# Side-chain mutations in a minibinder against Clostridium pasteurianum MarR

The target was the regulatory protein MarR from Clostridium pasteurianum, a member of a family of bacterial transcription regulators. The site was a mostly helical surface combining hydrophobic, polar and acidic side chains.

Target sequence: MDKKILFNKLITFTASVERTVQELSKDAKPDMVTPVQFSILQYITINKLVTLSQISHCEDISMSNASREIKKLENMDLIEKIDDIEDKRKQFIRLSRNGEIIMNTAFSHIESRFLNIINKLCENNLEDIYNAIDLLNHSLFIR

Starting binder, 63 residues: DEEIERLLRKVRRKFPDQGFFVMYFVKKMKEEGASDEEIIETIVFFYILFSSQDERALEELEQ

Backbone model:
Amino acid sequence: MDKKILFNKLITFTASVERTVQELSKDAKPDMVTPVQFSILQYITINKLVTLSQISHCEDISMSNASREIKKLENMDLIEKIDDIEDKRKQFIRLSRNGEIIMNTAFSHIESRFLNIINKLCENNLEDIYNAIDLLNHSLFIR
Amino acid sequence: DEEIERLLRKVRRKFPDQGFFVMYFVKKMKEEGASDEEIIETIVFFYILFSSQDERALEELEQ
């Protein structure tokens, strides 16, 4: 086998992976929030407890713009502010219960779309795919 | 971690849909106890992967 053919096949495989990721992730944003608001919610989801200054820095927006978006998200009951017990001048921001539900729903779209693909496969195909991924991870991909 | 946040910001801004997938994947990695180095390497990998499929490269080839 020509090793250049194998390399080109790997490149084509990476294009297929990217197209699949795009399909799994598109339209996951809830309609009730803007793209900036969704980006803020994603940041809070990962970091769990954050300050306004951290949001402003992460999203590369002004403190006043960050404050405005946080107020809108609070009015939607998607985030809540928490005073530091030891320093009441310091406020933290986290997802509210409704914010957690909305973000978990958005994540479930990725899982649901993946399961729709998988549900069309028979059990032998699933095992073959699992073993092929293992083979790649233990041979060609550096871990 | 400031480097993870910086890299995630770059991916999410350039690839908003694919960036949501990366955020989901990083969340799972953190829950499973992955190191910051492993997470950084994963984000860089996805950024390179998504950039290789960027339609902007076609515009460069037209010159």

All structures and binding effects were computed with a model rather than measured. Each candidate was made from the best design so far and compared with it.

## The central helix and its flanking contacts

The first candidate changed Tyr24 to Lys in the binder's second, central helix. The tyrosine had packed against target Phe107, Ile110 and Glu111 and hydrogen-bonded to Glu111. Of the two designs, the starting one was the better predicted binder. The variant could not be placed reliably, but the result suggested that a positive charge near Glu111 was no substitute for a ring covering the hydrophobic residues.

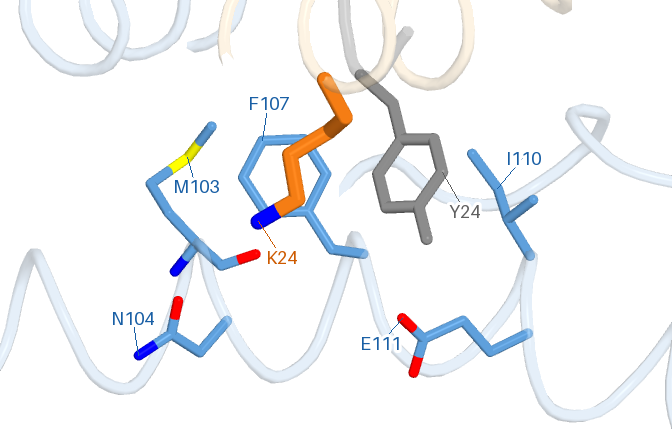
Tyr24 to Lys, laid onto the earlier pose near target Phe107, Ile110 and Glu111, with the old side chain gray, the new one orange and target residues blue. Throughout, dashed lines are the polar contacts of just the one model drawn; only those that persist from model to model count as bonds in the text.

The next candidate combined Arg9 to Gln, Gly19 to Arg and Tyr24 to Gln. Binder Arg9 had hydrogen-bonded to the backbone of target His57 and Cys58, Gly19 had no persistent contact, and Tyr24 lay on the Phe107 patch. According to the model, these mutations probably lowered affinity. No dependable pose emerged, and although losing the ring was again a plausible cause, the three effects could not be separated.

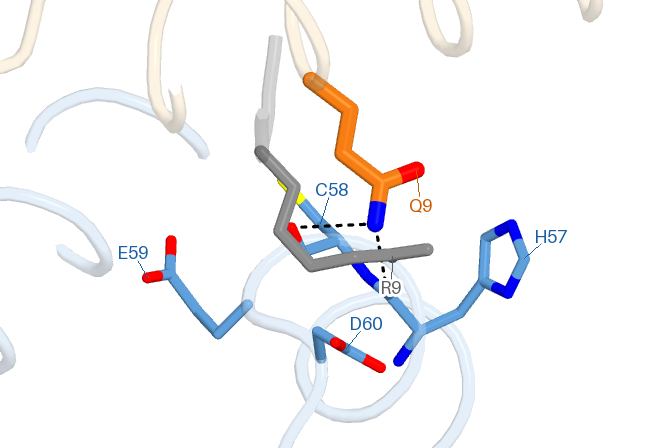
Arg9 to Gln, with target His57, Cys58, Glu59 and Asp60.

Gln53 to His altered a binder loop residue that had rested on target Ala15 and Glu18. Carrying it, the binder was predicted to be no different from the starting design. Histidine kept both contacts and added hydrogen bonds to target Thr14 and the Ala15 backbone. These may only have repaid the cost of removing water from the polar groups.

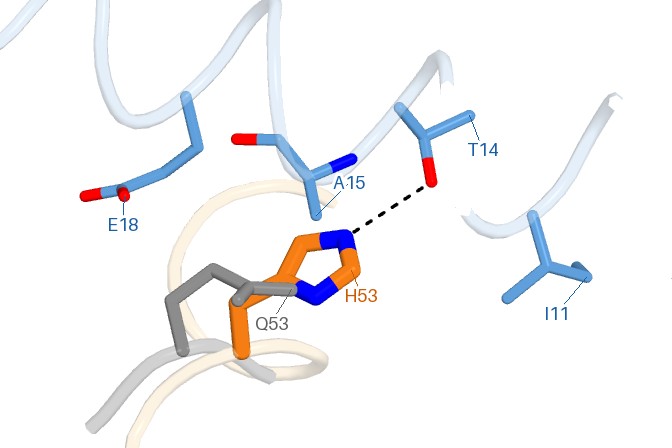
Gln53 to His, with target Ile11, Thr14, Ala15 and Glu18.

Arg12 to Tyr was paired with Leu49 to Arg. Binder Arg12 had hydrogen-bonded to target Ser39 and formed a salt bridge with Glu59, while Leu49, in the third helix, had packed against target Thr14 and Glu18. The model favored the starting design over this variant, whose position remained uncertain. Either removing the salt bridge or putting a charge at a packing position could have been responsible.

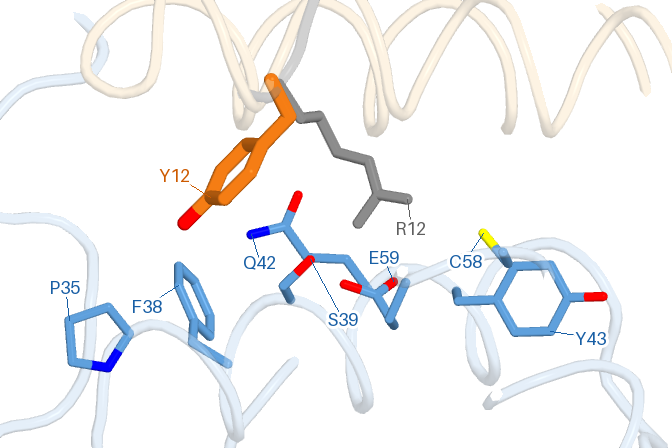
Arg12 to Tyr, laid onto the earlier pose near target Ser39, Gln42 and Glu59.

Another candidate joined Gln18 to Glu with Gln53 to Leu. Binder Gln18 had hydrogen-bonded to target Glu18 and Gln22 and packed on Val21 and Gln22, and Gln53 had touched target Ala15 and Glu18. In the model, the pair probably left affinity unaltered. Leucine kept the loop's contacts, whereas the new glutamate lost the hydrogen bonds, stayed on Val21 and sat near the like charge of target Glu18. Binder Arg13 also lost its bond to the target Glu59 backbone. The contacts did not explain why these losses were tolerated.

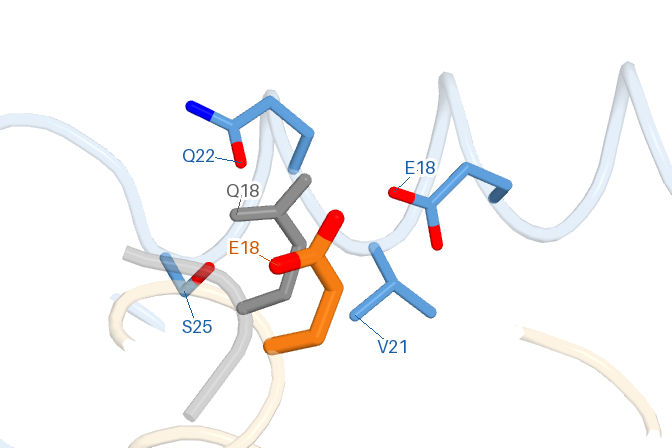
Binder Gln18 to Glu, with target Glu18, Val21, Gln22 and Ser25.

Arg13 to Ile was tested with Lys28 to Arg. Binder Arg13 had bonded to the backbone of target Glu59 and formed a salt bridge with Asp60, while Lys28 had only grazed target Glu111. With both mutations, predicted binding was about the same. Isoleucine made no lasting contact, Arg28 remained marginal, and binder Glu5 switched its hydrogen bond from target Tyr43 to Asn47. The Arg13 salt bridge thus seemed dispensable, perhaps because water competes well for peripheral charges.

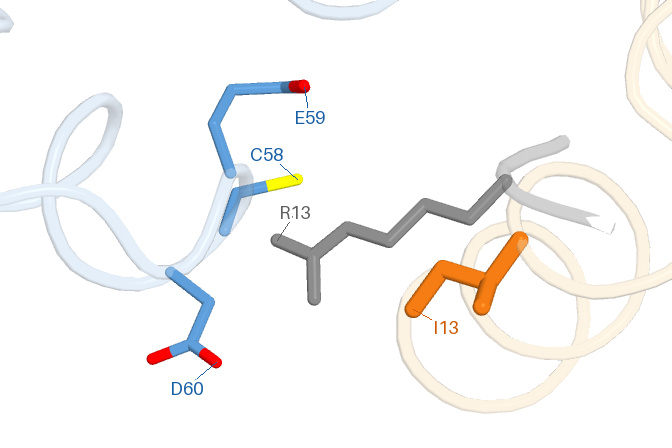
Arg13 to Ile, with target Cys58, Glu59 and Asp60.

Gln53 to Leu was then made alone, at the loop position beside target Ala15 and Glu18. Neither the variant nor the starting design emerged as the better predicted binder. The variant's pose was too uncertain to interpret, and the starting design remained the best so far.

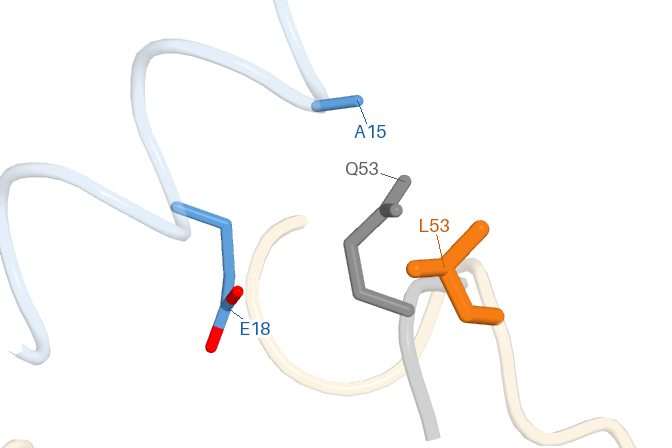
Gln53 to Leu, laid onto the earlier pose near target Ala15 and Glu18.

## The central helix and the first helix

Lys27 to Trp replaced a binder residue that had lain against target Thr45 and Phe107. By the model's account, it probably raised affinity, and it was carried forward. Tryptophan kept both contacts and reached target Ile46, while binder Phe20 gained packing on target Ser25. The broad indole ring likely covered this largely nonpolar patch better than a slender, charged lysine.

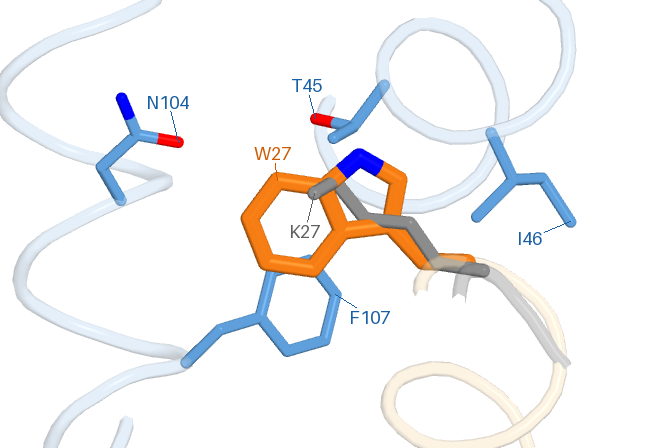
Lys27 to Trp, with target Thr45, Ile46, Asn104 and Phe107.

On that background, Glu5 to Asp was combined with Gln18 to Glu. Binder Glu5 had packed on and hydrogen-bonded to target Tyr43, and Gln18 had bonded to target Glu18 and packed on Val21 and Gln22. Carrying both, the binder was predicted to be far stronger than the best design so far, and both were kept. Asp5 preserved the Tyr43 contacts, and the new glutamate kept its packing but faced the negative charge of target Glu18. These contacts did not account for the gain, and neither mutation was tested alone.

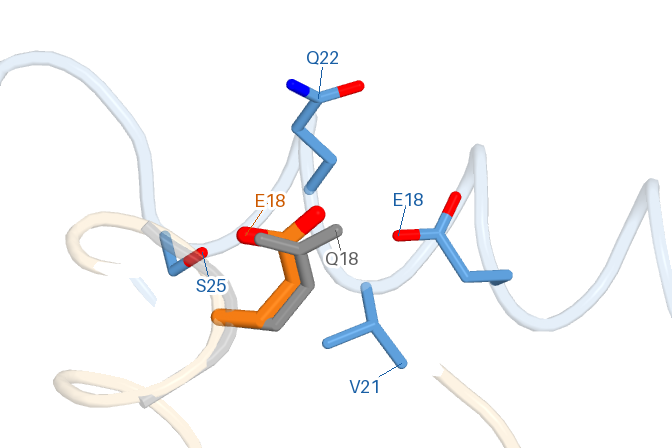
Binder Gln18 to Glu, alongside target Glu18, Val21, Gln22 and Ser25.

The following candidate carried Arg12 to Trp, Phe20 to Met and Phe21 to Tyr. Binder Arg12 had engaged target Ser39 and Glu59. Phe20 had sat among target Ser25, Ala28, Phe38, Gln42, Ala106, Phe107 and Ile110, and Phe21 had packed on target Val21 and Ile110. Of the two designs, the best so far was by far the better predicted binder. The variant had no trustworthy pose. A lost salt bridge, a lost pocket ring or a hydroxyl among nonpolar residues could each have contributed.

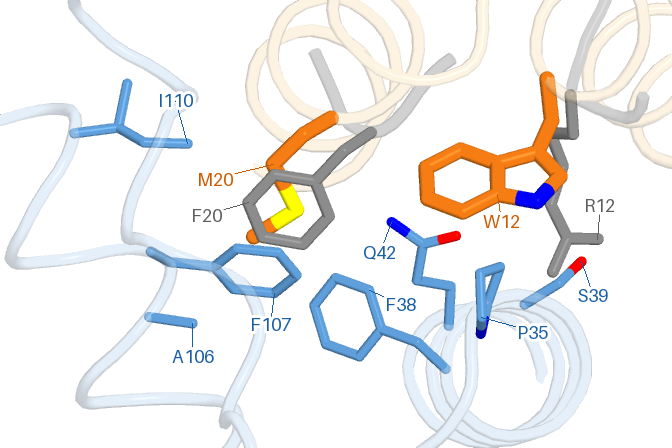
Phe20 to Met and Arg12 to Trp, with target Phe38, Ser39, Gln42, Phe107 and Ile110.

Asp17 to Arg was made together with Trp27 to Lys. Binder Asp17 had touched target Lys26 and bonded through its backbone to Ser25, while Trp27 had covered target Thr45, Ile46 and Phe107. In the model, this pair lowered affinity sharply. Arg17 kept the backbone bond and packed on target Gln22 and Ser25, but Lys27 fell short of Ile46, and binder Asp5 left target Tyr43 for Asn47. Removing the tryptophan probably explained part of the drop, given its earlier benefit, though the arginine's share was unknown.

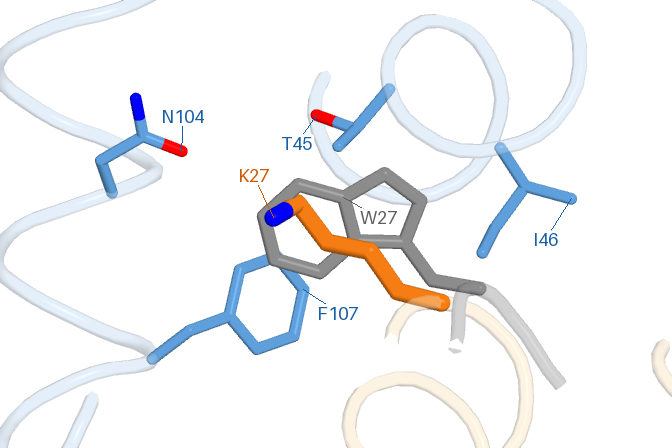
Trp27 to Lys, with target Thr45, Ile46, Asn104 and Phe107.

Asp17 to Lys changed the same binder residue beside target Ser25 and Lys26, with Trp27 left in place. With this mutation, the binder was probably stronger in the model, and it became the best design so far. Lysine gave up the old contacts and packed on target Gln22. Binder Glu18 gained a hydrogen bond to that glutamine, and binder Lys28 formed a salt bridge with target Glu111. The benefit may have come from these adjustments, or from having one less negative charge near the acidic target Glu18.

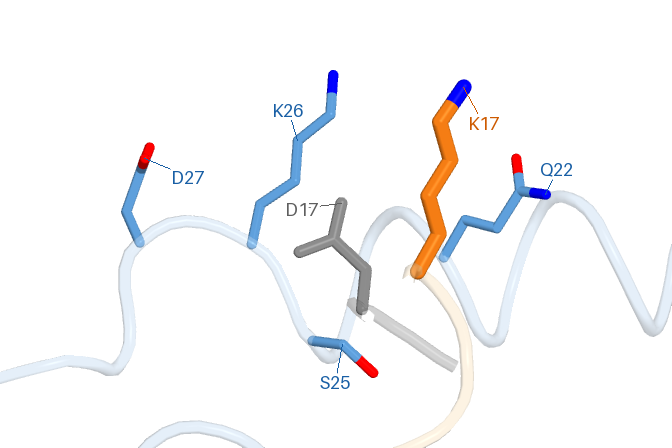
Asp17 to Lys, with target Gln22, Ser25, Lys26 and Asp27.

Tyr24 to His put a smaller ring at the binder position that had contacted target Phe107, Ile110 and Glu111. Of the two, the best design so far was the much better predicted binder. Histidine still touched Phe107 and Ile110 but lost both the packing and the hydrogen bond with Glu111. Together with the lysine result, this suggested that the site needed both tyrosine's large ring and its far-reaching hydroxyl.

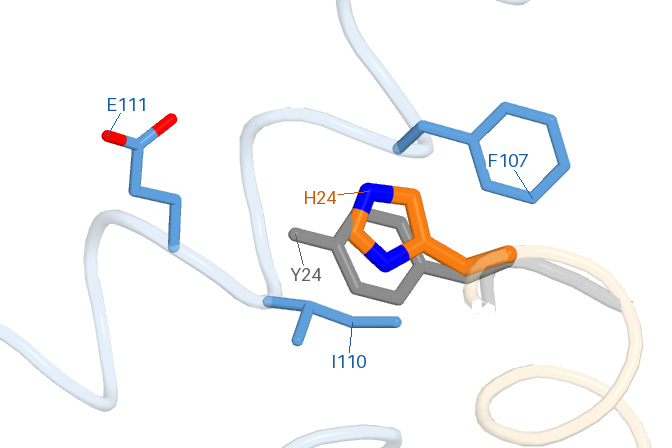
Tyr24 to His, with target Phe107, Ile110 and Glu111.

Lys17 to Gly removed the binder side chain that had packed on target Gln22. The model indicated that this probably reduced affinity. Glycine merely brushed target Ser25, and new contacts between binder Gln53 and target Thr14 did not compensate. Lysine therefore seemed to offer more than the absence of an acid, whether through packing, positive charge or better support of the helix.

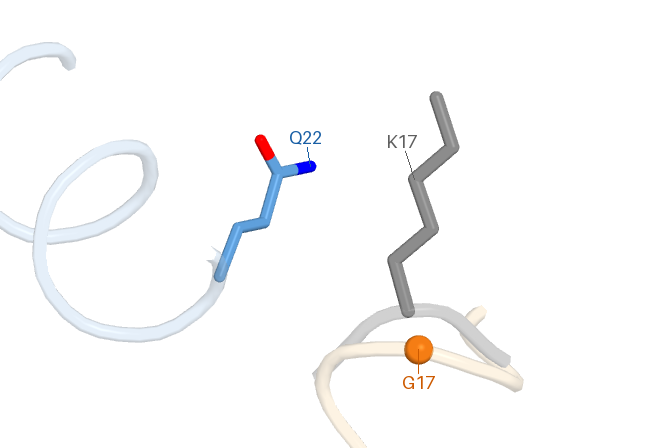
Lys17 to Gly, with target Gln22.

## The loop after the third helix and the central pocket

Ser52 to Gly changed a binder loop residue with no consistent target contact. Carrying it, the binder was predicted to be no different from the best design so far, and the mutation was not kept. Glycine also stayed clear of the target, which probably explained the lack of effect.

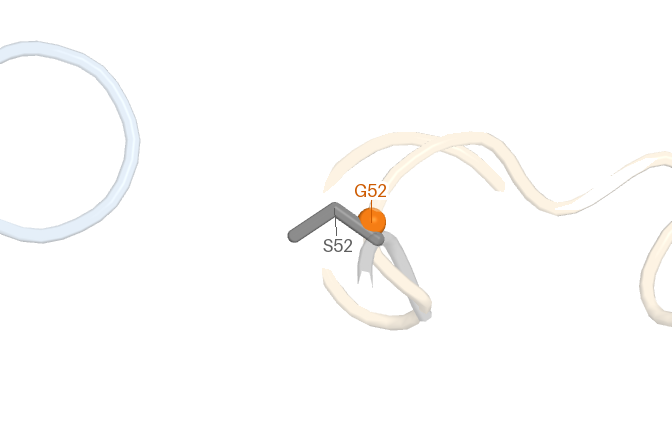
Ser52 to Gly, with no target residue close enough to be drawn.

A further candidate combined Gly19 to Tyr, Ser52 to Gly and Gln53 to Leu. Binder Gly19 and Ser52 had made no stable contacts, and Gln53 by then only skimmed target Glu18. Of the two designs, the variant was the better predicted binder, and all three mutations were retained. Leu53 packed on target Leu10 and Thr14, Gly52 lightly touched target Ile11 and Thr14, and Tyr19 grazed target Ser39 and Gln42. Binder Leu49 gained target Val17, while Arg12 left target Ser39 for Asp60 and the Cys58 backbone. A more flexible loop may have let leucine reach a nonpolar surface. However, each loop mutation had been neutral alone, and Tyr19 was never isolated, so none could be credited individually.

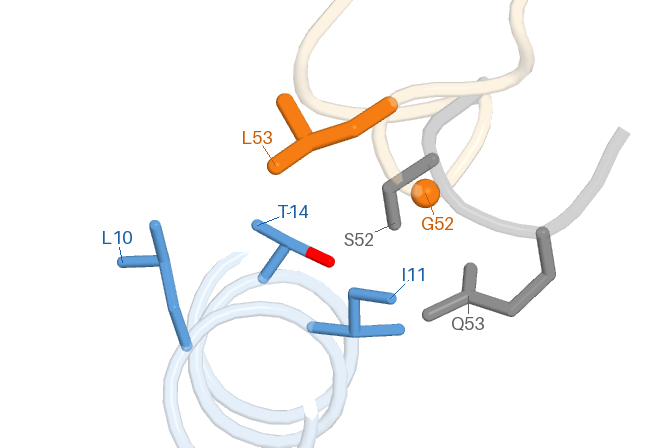
Gln53 to Leu and Ser52 to Gly, with the old binder laid onto the new pose near target Leu10, Ile11 and Thr14.

Phe20 to His altered the binder ring in the pocket lined by target Phe38, Gln42, Ala106, Phe107 and Ile110. According to the model, it probably did not change affinity, and phenylalanine was retained. Histidine kept most of the packing and hydrogen-bonded to target Gln42 and the Ala106 backbone. These bonds may have offset the cost of burying a more polar ring.

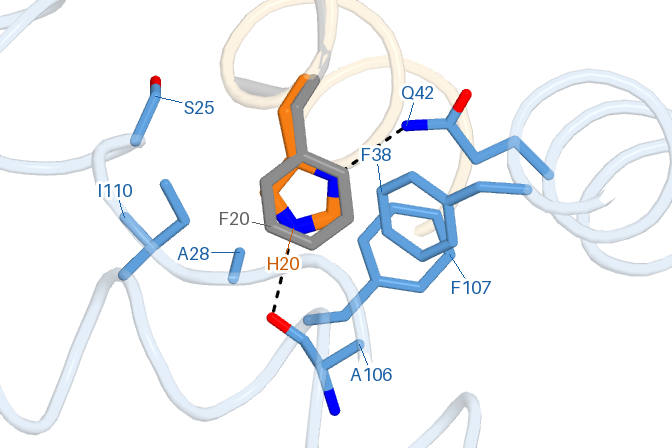
Phe20 to His, with target Phe38, Gln42, Ala106, Phe107 and Ile110.

## The assembled interface

The best design overall carried Glu5 to Asp, Asp17 to Lys, Gln18 to Glu, Gly19 to Tyr, Lys27 to Trp, Ser52 to Gly and Gln53 to Leu. It was predicted to bind far better than the starting design, with a confidently modelled interface.

Final binder: DEEIDRLLRKVRRKFPKEYFFVMYFVWKMKEEGASDEEIIETIVFFYILFSGLDERALEELEQ

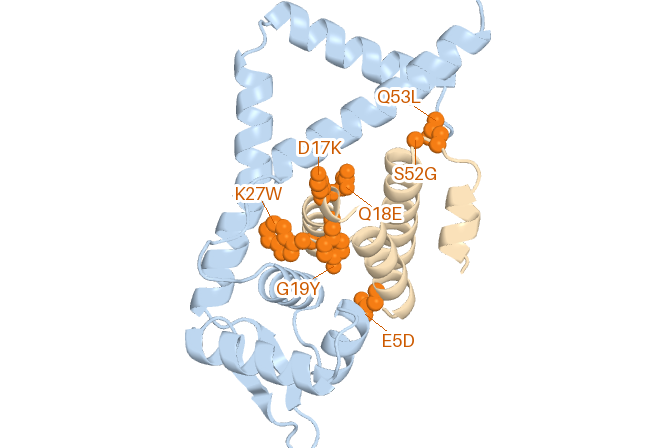
The whole final complex, with the target pale blue, the binder pale orange and side chains that differ from the start shown as orange spheres.

The predictions favored a binder whose central helix laid aromatic side chains around target Phe107 and Ile110. The clearest preferences were for tyrosine at binder position 24, reaching target Glu111, and tryptophan at 27, reaching target Ile46. Position 20 accepted phenylalanine or histidine, while lysine at 17, against target Gln22, was preferred to aspartate or glycine.

On one flank, binder Phe21, Leu49, Phe50 and Leu53 supplied hydrophobic packing along the target helix bearing Leu10, Thr14, Val17 and Val21. On the other, binder Arg9 and Arg12 met the target stretch from His57 to Asp60. None of these six was shown individually to be needed, and the Asp5 and Glu18 pair and the Tyr19, Gly52 and Leu53 set were supported only as groups.

The predictions argued against lysine or histidine at binder position 24 and against giving up the large ring at 27. They also gave little reason to pursue extra hydrogen bonds for their own sake, since those added by histidine at 20 and 53 brought no computed gain.